Scientist: The target is the addiction module toxin RelE from Alphaproteobacteria.

Target sequence: MKRVPITVRESPQFSAWADKLWAREERDAFVNFIARAPGVGDVIPGSGGFRKIRWGVGGKGKSGGARIIYFYMNDFTPLYLLLGYTKGDKDNLTQDELQTLRKIAAAAKAAVRNSMKR

Starting minibinder: DDPDDLAVKLLAIFYFLFAELLDELYEYRGSKRYKRAKDKFDNVIFEFLKKNPKAFKKMRKKVYSDDPDFPKKYKKDFKKIFKKVLKQ

All structures and changes in binding here are computed predictions, unconfirmed by measurement.

The first variant has glutamine in place of binder Phe14, serine in place of Leu25 and histidine in place of Asn52. On the target, Phe14 contacts Phe50, Thr100, Leu101 and Ile104; Leu25 meets Ala111, Val112 and Ser115; Asn52 grazes Asp96. Is association disrupted?

Colleague: Yes, it is predicted to be, so the start remains the running best. No reliable pose emerges, possibly because hydrophobic packing is lost.

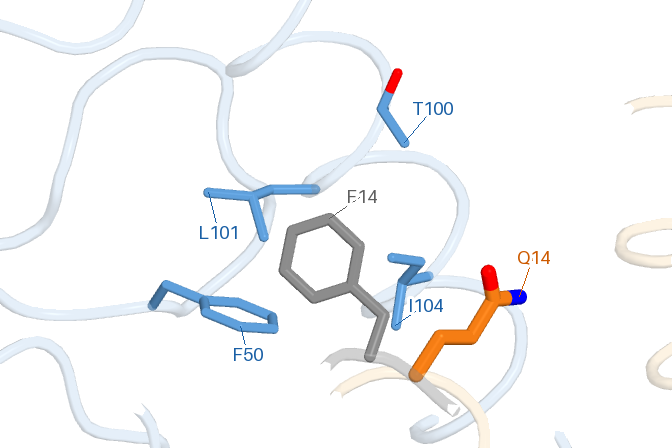
Glutamine (orange) in place of binder Phe14 (gray), with target Phe50, Thr100, Leu101 and Ile104 (blue). Each close-up shows one of several predicted models, with close polar atoms joined by dashes; the text goes by what most predictions agree on, which may be fewer bonds.

Scientist: Leu17, in the binder's first helix, rests against target Phe50, Phe71, Tyr80 and Leu82. Would histidine in its place make a stronger or weaker binder?

Colleague: Far stronger, by prediction, making this the running best. The pose shifts: His17 meets target Ser11 and Tyr80, while binder Leu10 gains target Ile69 and Leu82. The polar ring may suit the edge of this hydrophobic patch.

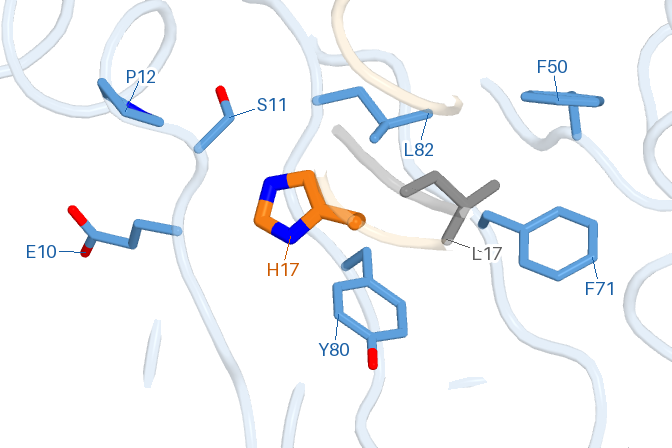
Histidine in place of Leu17, with target Ser11, Phe50, Phe71, Tyr80 and Leu82.

Scientist: What's the effect of alanine in place of Ile13, isoleucine in place of Glu20 and arginine in place of Leu25? Ile13 touches target Gln13, Leu82 and Leu83, Glu20 has no steady partner, and Leu25 touches target Val112 and Ser115.

Colleague: Positive, as computed, and all three carry forward. Ala13 keeps target Leu82, Ile20 reaches target Arg9, and Arg25 hydrogen-bonds to the target's Phe76 backbone. The helix may sit better, though no single mutation can take the credit.

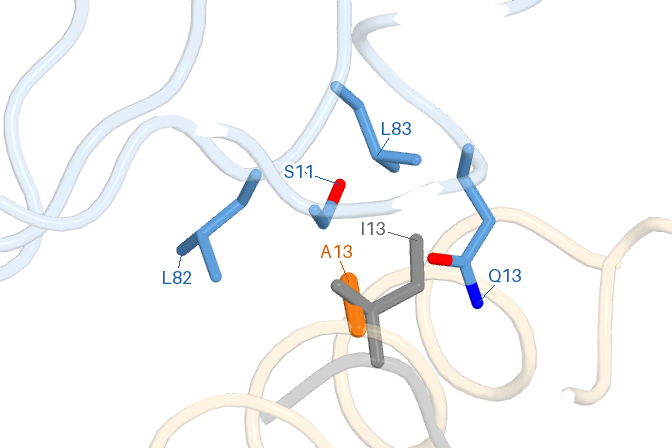
Alanine in place of Ile13, with target Gln13, Leu82 and Leu83.

Scientist: Lys40, in the binder's second helix, only brushes target Ala110. Does leucine in its place disrupt association?

Colleague: Yes, severely in the prediction, which finds no dependable pose. So light a contact doesn't explain the loss. Lys40 stays.

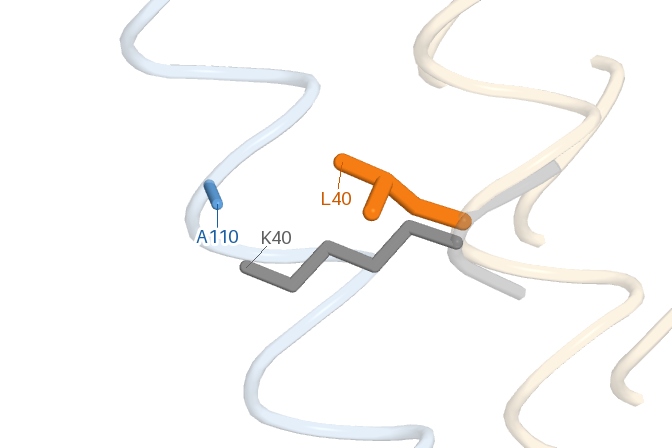
Leucine in place of Lys40, overlaid on the earlier pose, with target Ala110.

Scientist: Take glutamate in place of Leu22, tyrosine in place of Phe48 and alanine in place of Pro71. Phe48 lies against target Glu97 and Thr100; Leu22 grazes target Ala111, and Pro71 target Pro12 and Gln13. Stronger or weaker?

Colleague: Much weaker, as modelled. The binder's placement becomes uncertain, so contacts can't identify the cause.

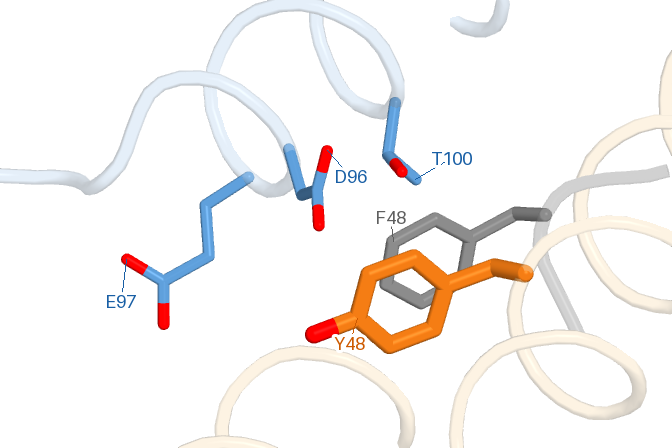
Tyrosine in place of Phe48, with target Asp96, Glu97 and Thr100.

Scientist: What's the effect of asparagine in place of Leu11, valine in place of Ile20 and serine in place of Asp69? Leu11 contacts target Thr100 and Ile104, Ile20 contacts target Arg9, and Asp69 has a backbone hydrogen bond with target Gln13.

Colleague: Strongly negative for predicted binding. Ser69 keeps that bond, but Asn11 and Val20 hardly reach their partners, suggesting that thinner nonpolar packing is costly.

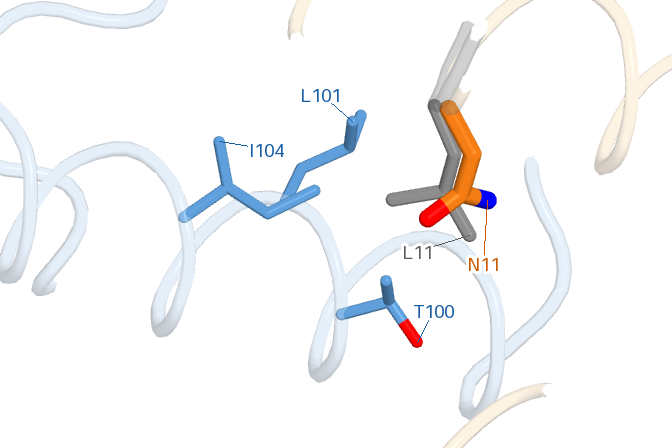
Asparagine in place of Leu11, with target Thr100, Leu101 and Ile104.

Scientist: Next come valine in place of Ala7, methionine in place of Leu10 and glutamate in place of Phe48. Ala7 touches target Glu97; Leu10, target Ile69, Leu82, Leu83 and Leu101; Phe48, target Glu97 and Thr100. Is association disrupted?

Colleague: Yes, a large loss is predicted, with no trustworthy pose. Glu48 might be repelled by target Asp96 and Glu97, though it isn't tested alone.

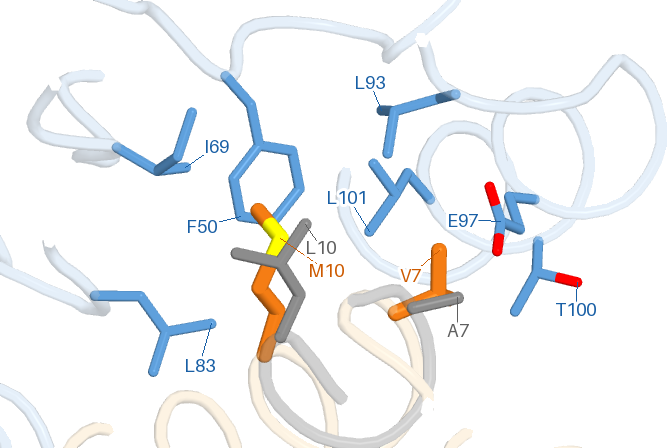
Methionine in place of Leu10 and valine in place of Ala7, with target Ile69, Leu83, Glu97 and Leu101.

Scientist: Suppose leucine goes in place of Ala7, beside target Glu97, and tryptophan in place of both Phe16, on target Ser11 and Pro12, and Leu21, on target Val112. Stronger or weaker?

Colleague: Weaker, by prediction. Trp16 keeps its partners, Leu7 adds target Leu101, and Trp21 adds target Ala111 and Ser115. However, binder Tyr26 loses its hydrogen bond to Ala111, perhaps crowded out by Trp21.

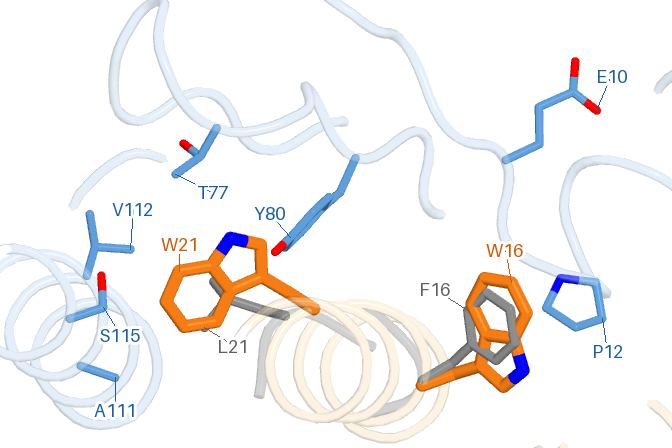
Tryptophan in place of Leu21 and Phe16, with target Pro12, Ala111, Val112 and Ser115.

Scientist: What's the effect of glutamine in place of Asp4, phenylalanine in place of Leu11 and tyrosine in place of Lys40? Asp4 forms a salt bridge with target Lys90, Leu11 meets target Thr100 and Ile104, and Lys40 skims target Ala110.

Colleague: Very negative, as computed, without a settled pose. Losing the charge pair may matter, as may replacing Lys40 again.

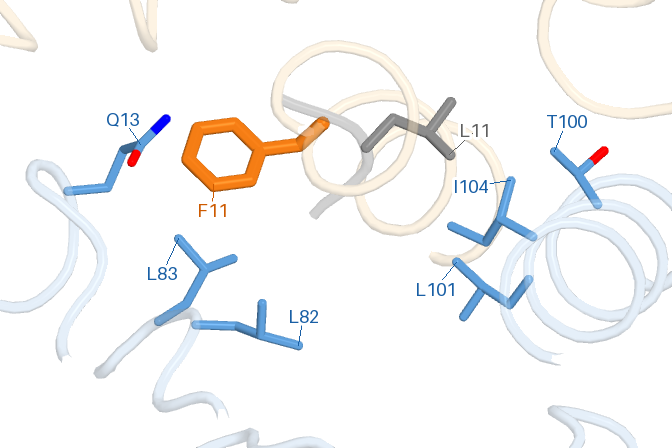
Phenylalanine in place of Leu11, overlaid on the earlier pose, with target Thr100, Leu101 and Ile104.

Scientist: Consider isoleucine in place of both Ala7 and Val44, with methionine in place of Phe41. Ala7 touches target Glu97, Val44 target Lys103 and Ile104, and Phe41 that same Ile104. Is association disrupted?

Colleague: No, it is predicted to be promoted, and this becomes the running best. All three keep their partners, Ile7 adds target Leu101, and binder Phe14 gains target Tyr80. Together they may fit the target's helix more closely.

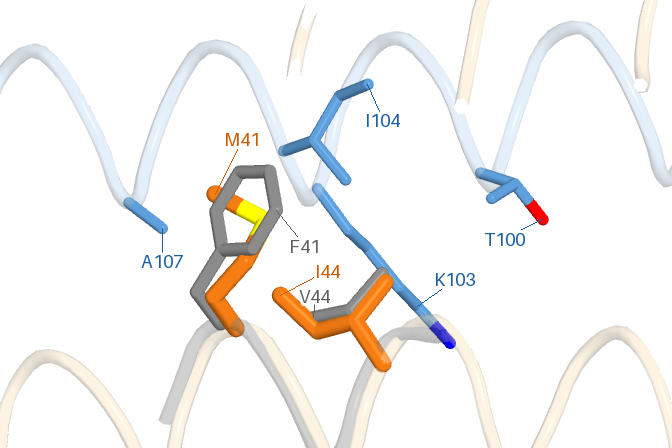
Isoleucine in place of Val44 and methionine in place of Phe41, with target Lys103 and Ile104.

Scientist: Now methionine in place of Asp1, serine in place of Asp2 and isoleucine in place of Lys9. Asp1 grazes target Asp89, Asp2 has no lasting contact, and Lys9 leans on target Leu83. Stronger or weaker?

Colleague: Neither; predicted binding is comparable, so the running best stands. Met1 reaches target Tyr85, and Ile9 touches target Gln13 and Leu83, contacts perhaps too peripheral to matter.

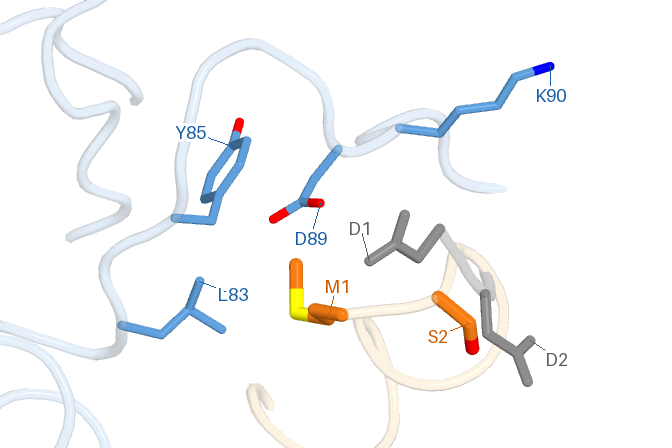
Methionine in place of Asp1 and serine in place of Asp2, with the old binder overlaid on the new pose near target Tyr85 and Asp89.

Scientist: What's the effect of leucine in place of Glu24, threonine in place of Tyr26 and valine in place of Pro68? Glu24 pairs with target Arg9, Tyr26 hydrogen-bonds to the target's Ala111 backbone, and Pro68 has no regular partner.

Colleague: Sharply negative in the prediction. None of the new residues holds a target contact. Losing both the salt bridge and the hydrogen bond probably loosens this end of the first helix.

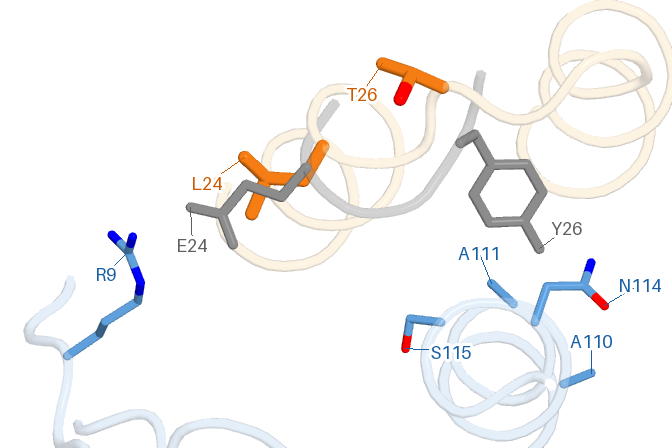
Threonine in place of Tyr26 and leucine in place of Glu24, with target Arg9, Ala111 and Ser115.

Scientist: Do isoleucine in place of Leu6, tyrosine in place of Phe16 and tyrosine in place of Asp67 disrupt association? Leu6 contacts target Asp91 and Leu93, Phe16 target Ser11 and Pro12, and Asp67 nothing consistently.

Colleague: No, modelled association is essentially unaffected, and none is kept. Tyr16 retains its partners, Ile6 makes only glancing contacts, and Tyr67 gains target Gln13, possibly compensating.

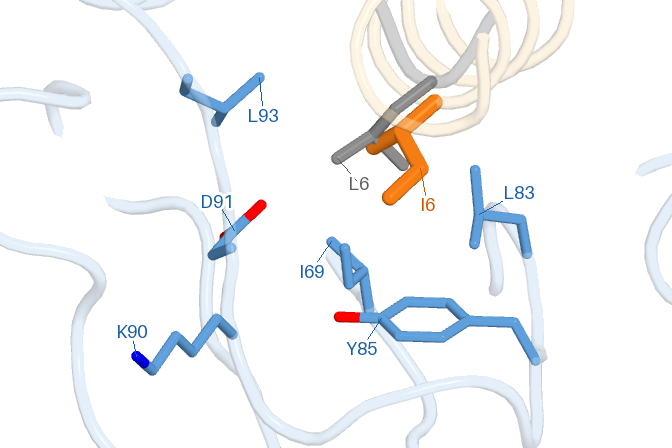
Isoleucine in place of Leu6, with target Leu83, Tyr85, Asp91 and Leu93.

Scientist: And tyrosine in place of Phe16 alone, against target Ser11 and Pro12: stronger or weaker?

Colleague: Neither, by prediction, so Phe16 stays. The ring keeps the same contacts, and the hydroxyl seems to add little.

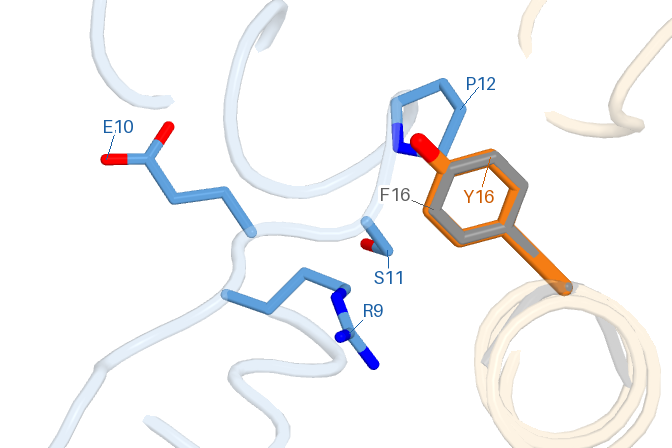
Tyrosine in place of Phe16, with target Ser11 and Pro12.

Scientist: What's the effect of arginine in place of Leu10 and isoleucine in place of both Leu21 and Asp69? Leu10 sits against target Ile69, Leu82 and Leu83, Leu21 meets target Val112, and Asp69 has its backbone bond with target Gln13.

Colleague: Heavily negative, as computed, with no credible pose. Putting a charge among hydrophobic side chains is a plausible cause, though the other mutations may contribute.

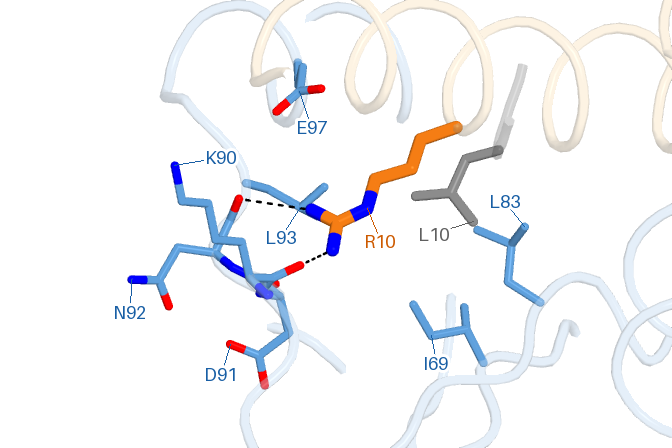
Arginine in place of Leu10, with target Ile69, Leu83 and Leu93.

Scientist: Binder Arg25 hydrogen-bonds to the target's Ser115 and Phe76 backbone. Does restoring leucine in its place disrupt association?

Colleague: No, predicted association is about the same, and Arg25 is retained. Leu25 lies against target Ala111, Val112 and Ser115, so packing apparently substitutes for the hydrogen bonds.

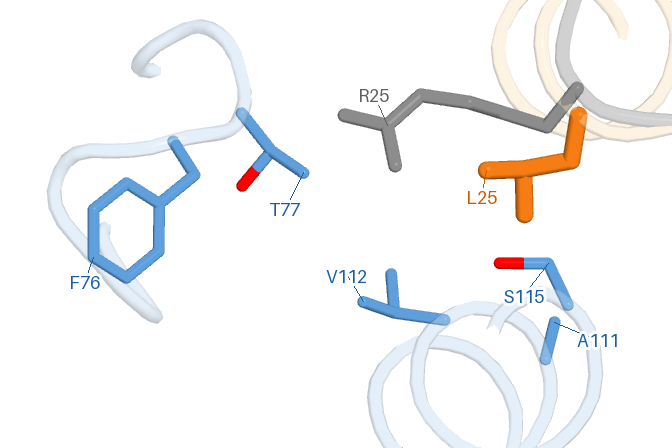
Leucine in place of Arg25, with target Phe76, Ala111, Val112 and Ser115.

Scientist: Take asparagine in place of His17, tryptophan in place of Phe18 and alanine in place of Glu24. His17 now hydrogen-bonds to the target backbone at Ser11 and Leu81, Phe18 touches target Ala108, and Glu24 pairs with target Arg9. Stronger or weaker?

Colleague: Far weaker, as modelled. Asn17 still touches target Ser11 and Tyr80, and Trp18 keeps Ala108, but the hydrogen bonds and salt bridge vanish, which probably accounts for the loss.

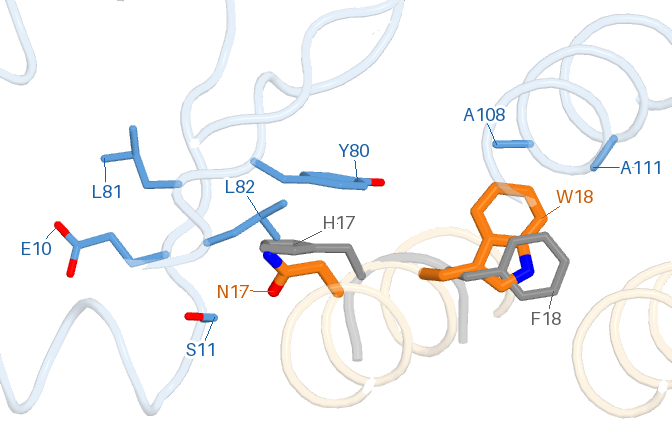
Asparagine in place of His17 and tryptophan in place of Phe18, with target Ser11, Tyr80, Leu81 and Ala108.

Scientist: What's the effect of glutamine in place of Lys9, lysine in place of Phe14 and phenylalanine in place of Leu21? Lys9 touches target Leu83, and Leu21 target Val112. Phe14 nestles among target Phe50, Phe71, Tyr80, Leu82, Ile104 and Ala108.

Colleague: Deeply negative for predicted binding, with no reliable placement. Lysine likely suits that hydrophobic pocket poorly, although its effect isn't isolated.

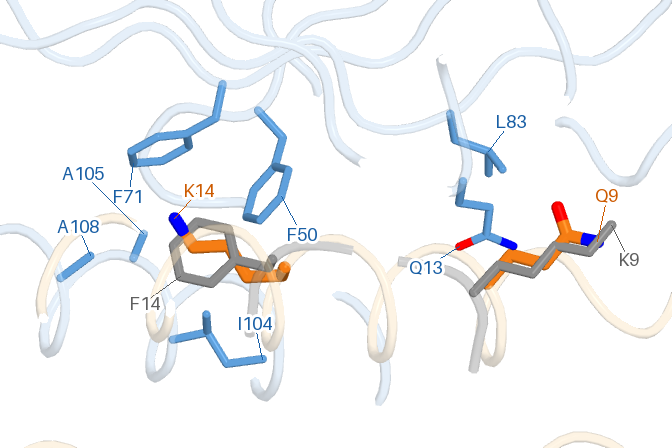
Lysine in place of Phe14 and glutamine in place of Lys9, with target Phe50, Phe71, Leu83 and Ile104.

Scientist: Which design is best overall?

Colleague: The one carrying Ile7, Ala13, His17, Ile20, Arg25, Met41 and Ile44. It is predicted to bind far better than the start, with a confidently modelled interface.

Its sequence: DDPDDLIVKLLAAFYFHFAILLDERYEYRGSKRYKRAKDKMDNIIFEFLKKNPKAFKKMRKKVYSDDPDFPKKYKKDFKKIFKKVLKQ

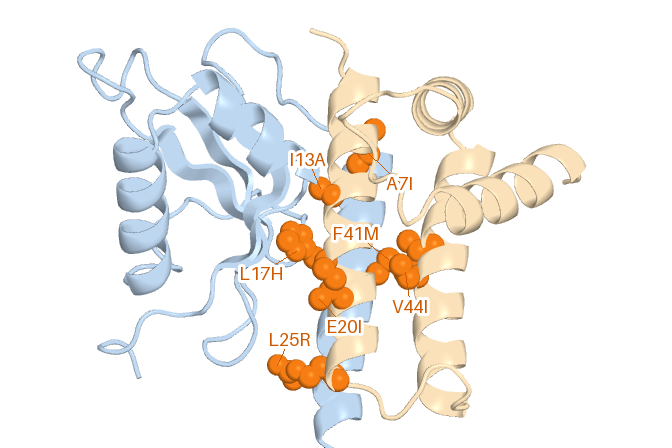
The final complex, with the target pale blue, the binder pale orange and side chains that differ from the start as orange spheres.

Scientist: What does this target want from a binder?

Colleague: The predictions favor a helix with a hydrophobic center: binder Leu10 against the target's strands and Phe14 in the pocket between strands and helix. Nonpolar side chains at binder positions 7, 41, 44 and 48 line the target's helix from Glu97 to Ile104.

Around that center they favor well-placed polar groups. Binder His17, the only mutation to improve predicted binding on its own, bonds to the target's backbone, Glu24 pairs with target Arg9, and Tyr26 bonds to target Ala111. Binder position 16 accepts phenylalanine or tyrosine, and position 25 arginine or leucine.

They disfavor replacing binder Lys40, for unclear reasons. They also argue against charges at binder positions 10, 14 and 48, large rings at 21, and removing the polar anchors, though those warnings rest on combined mutations.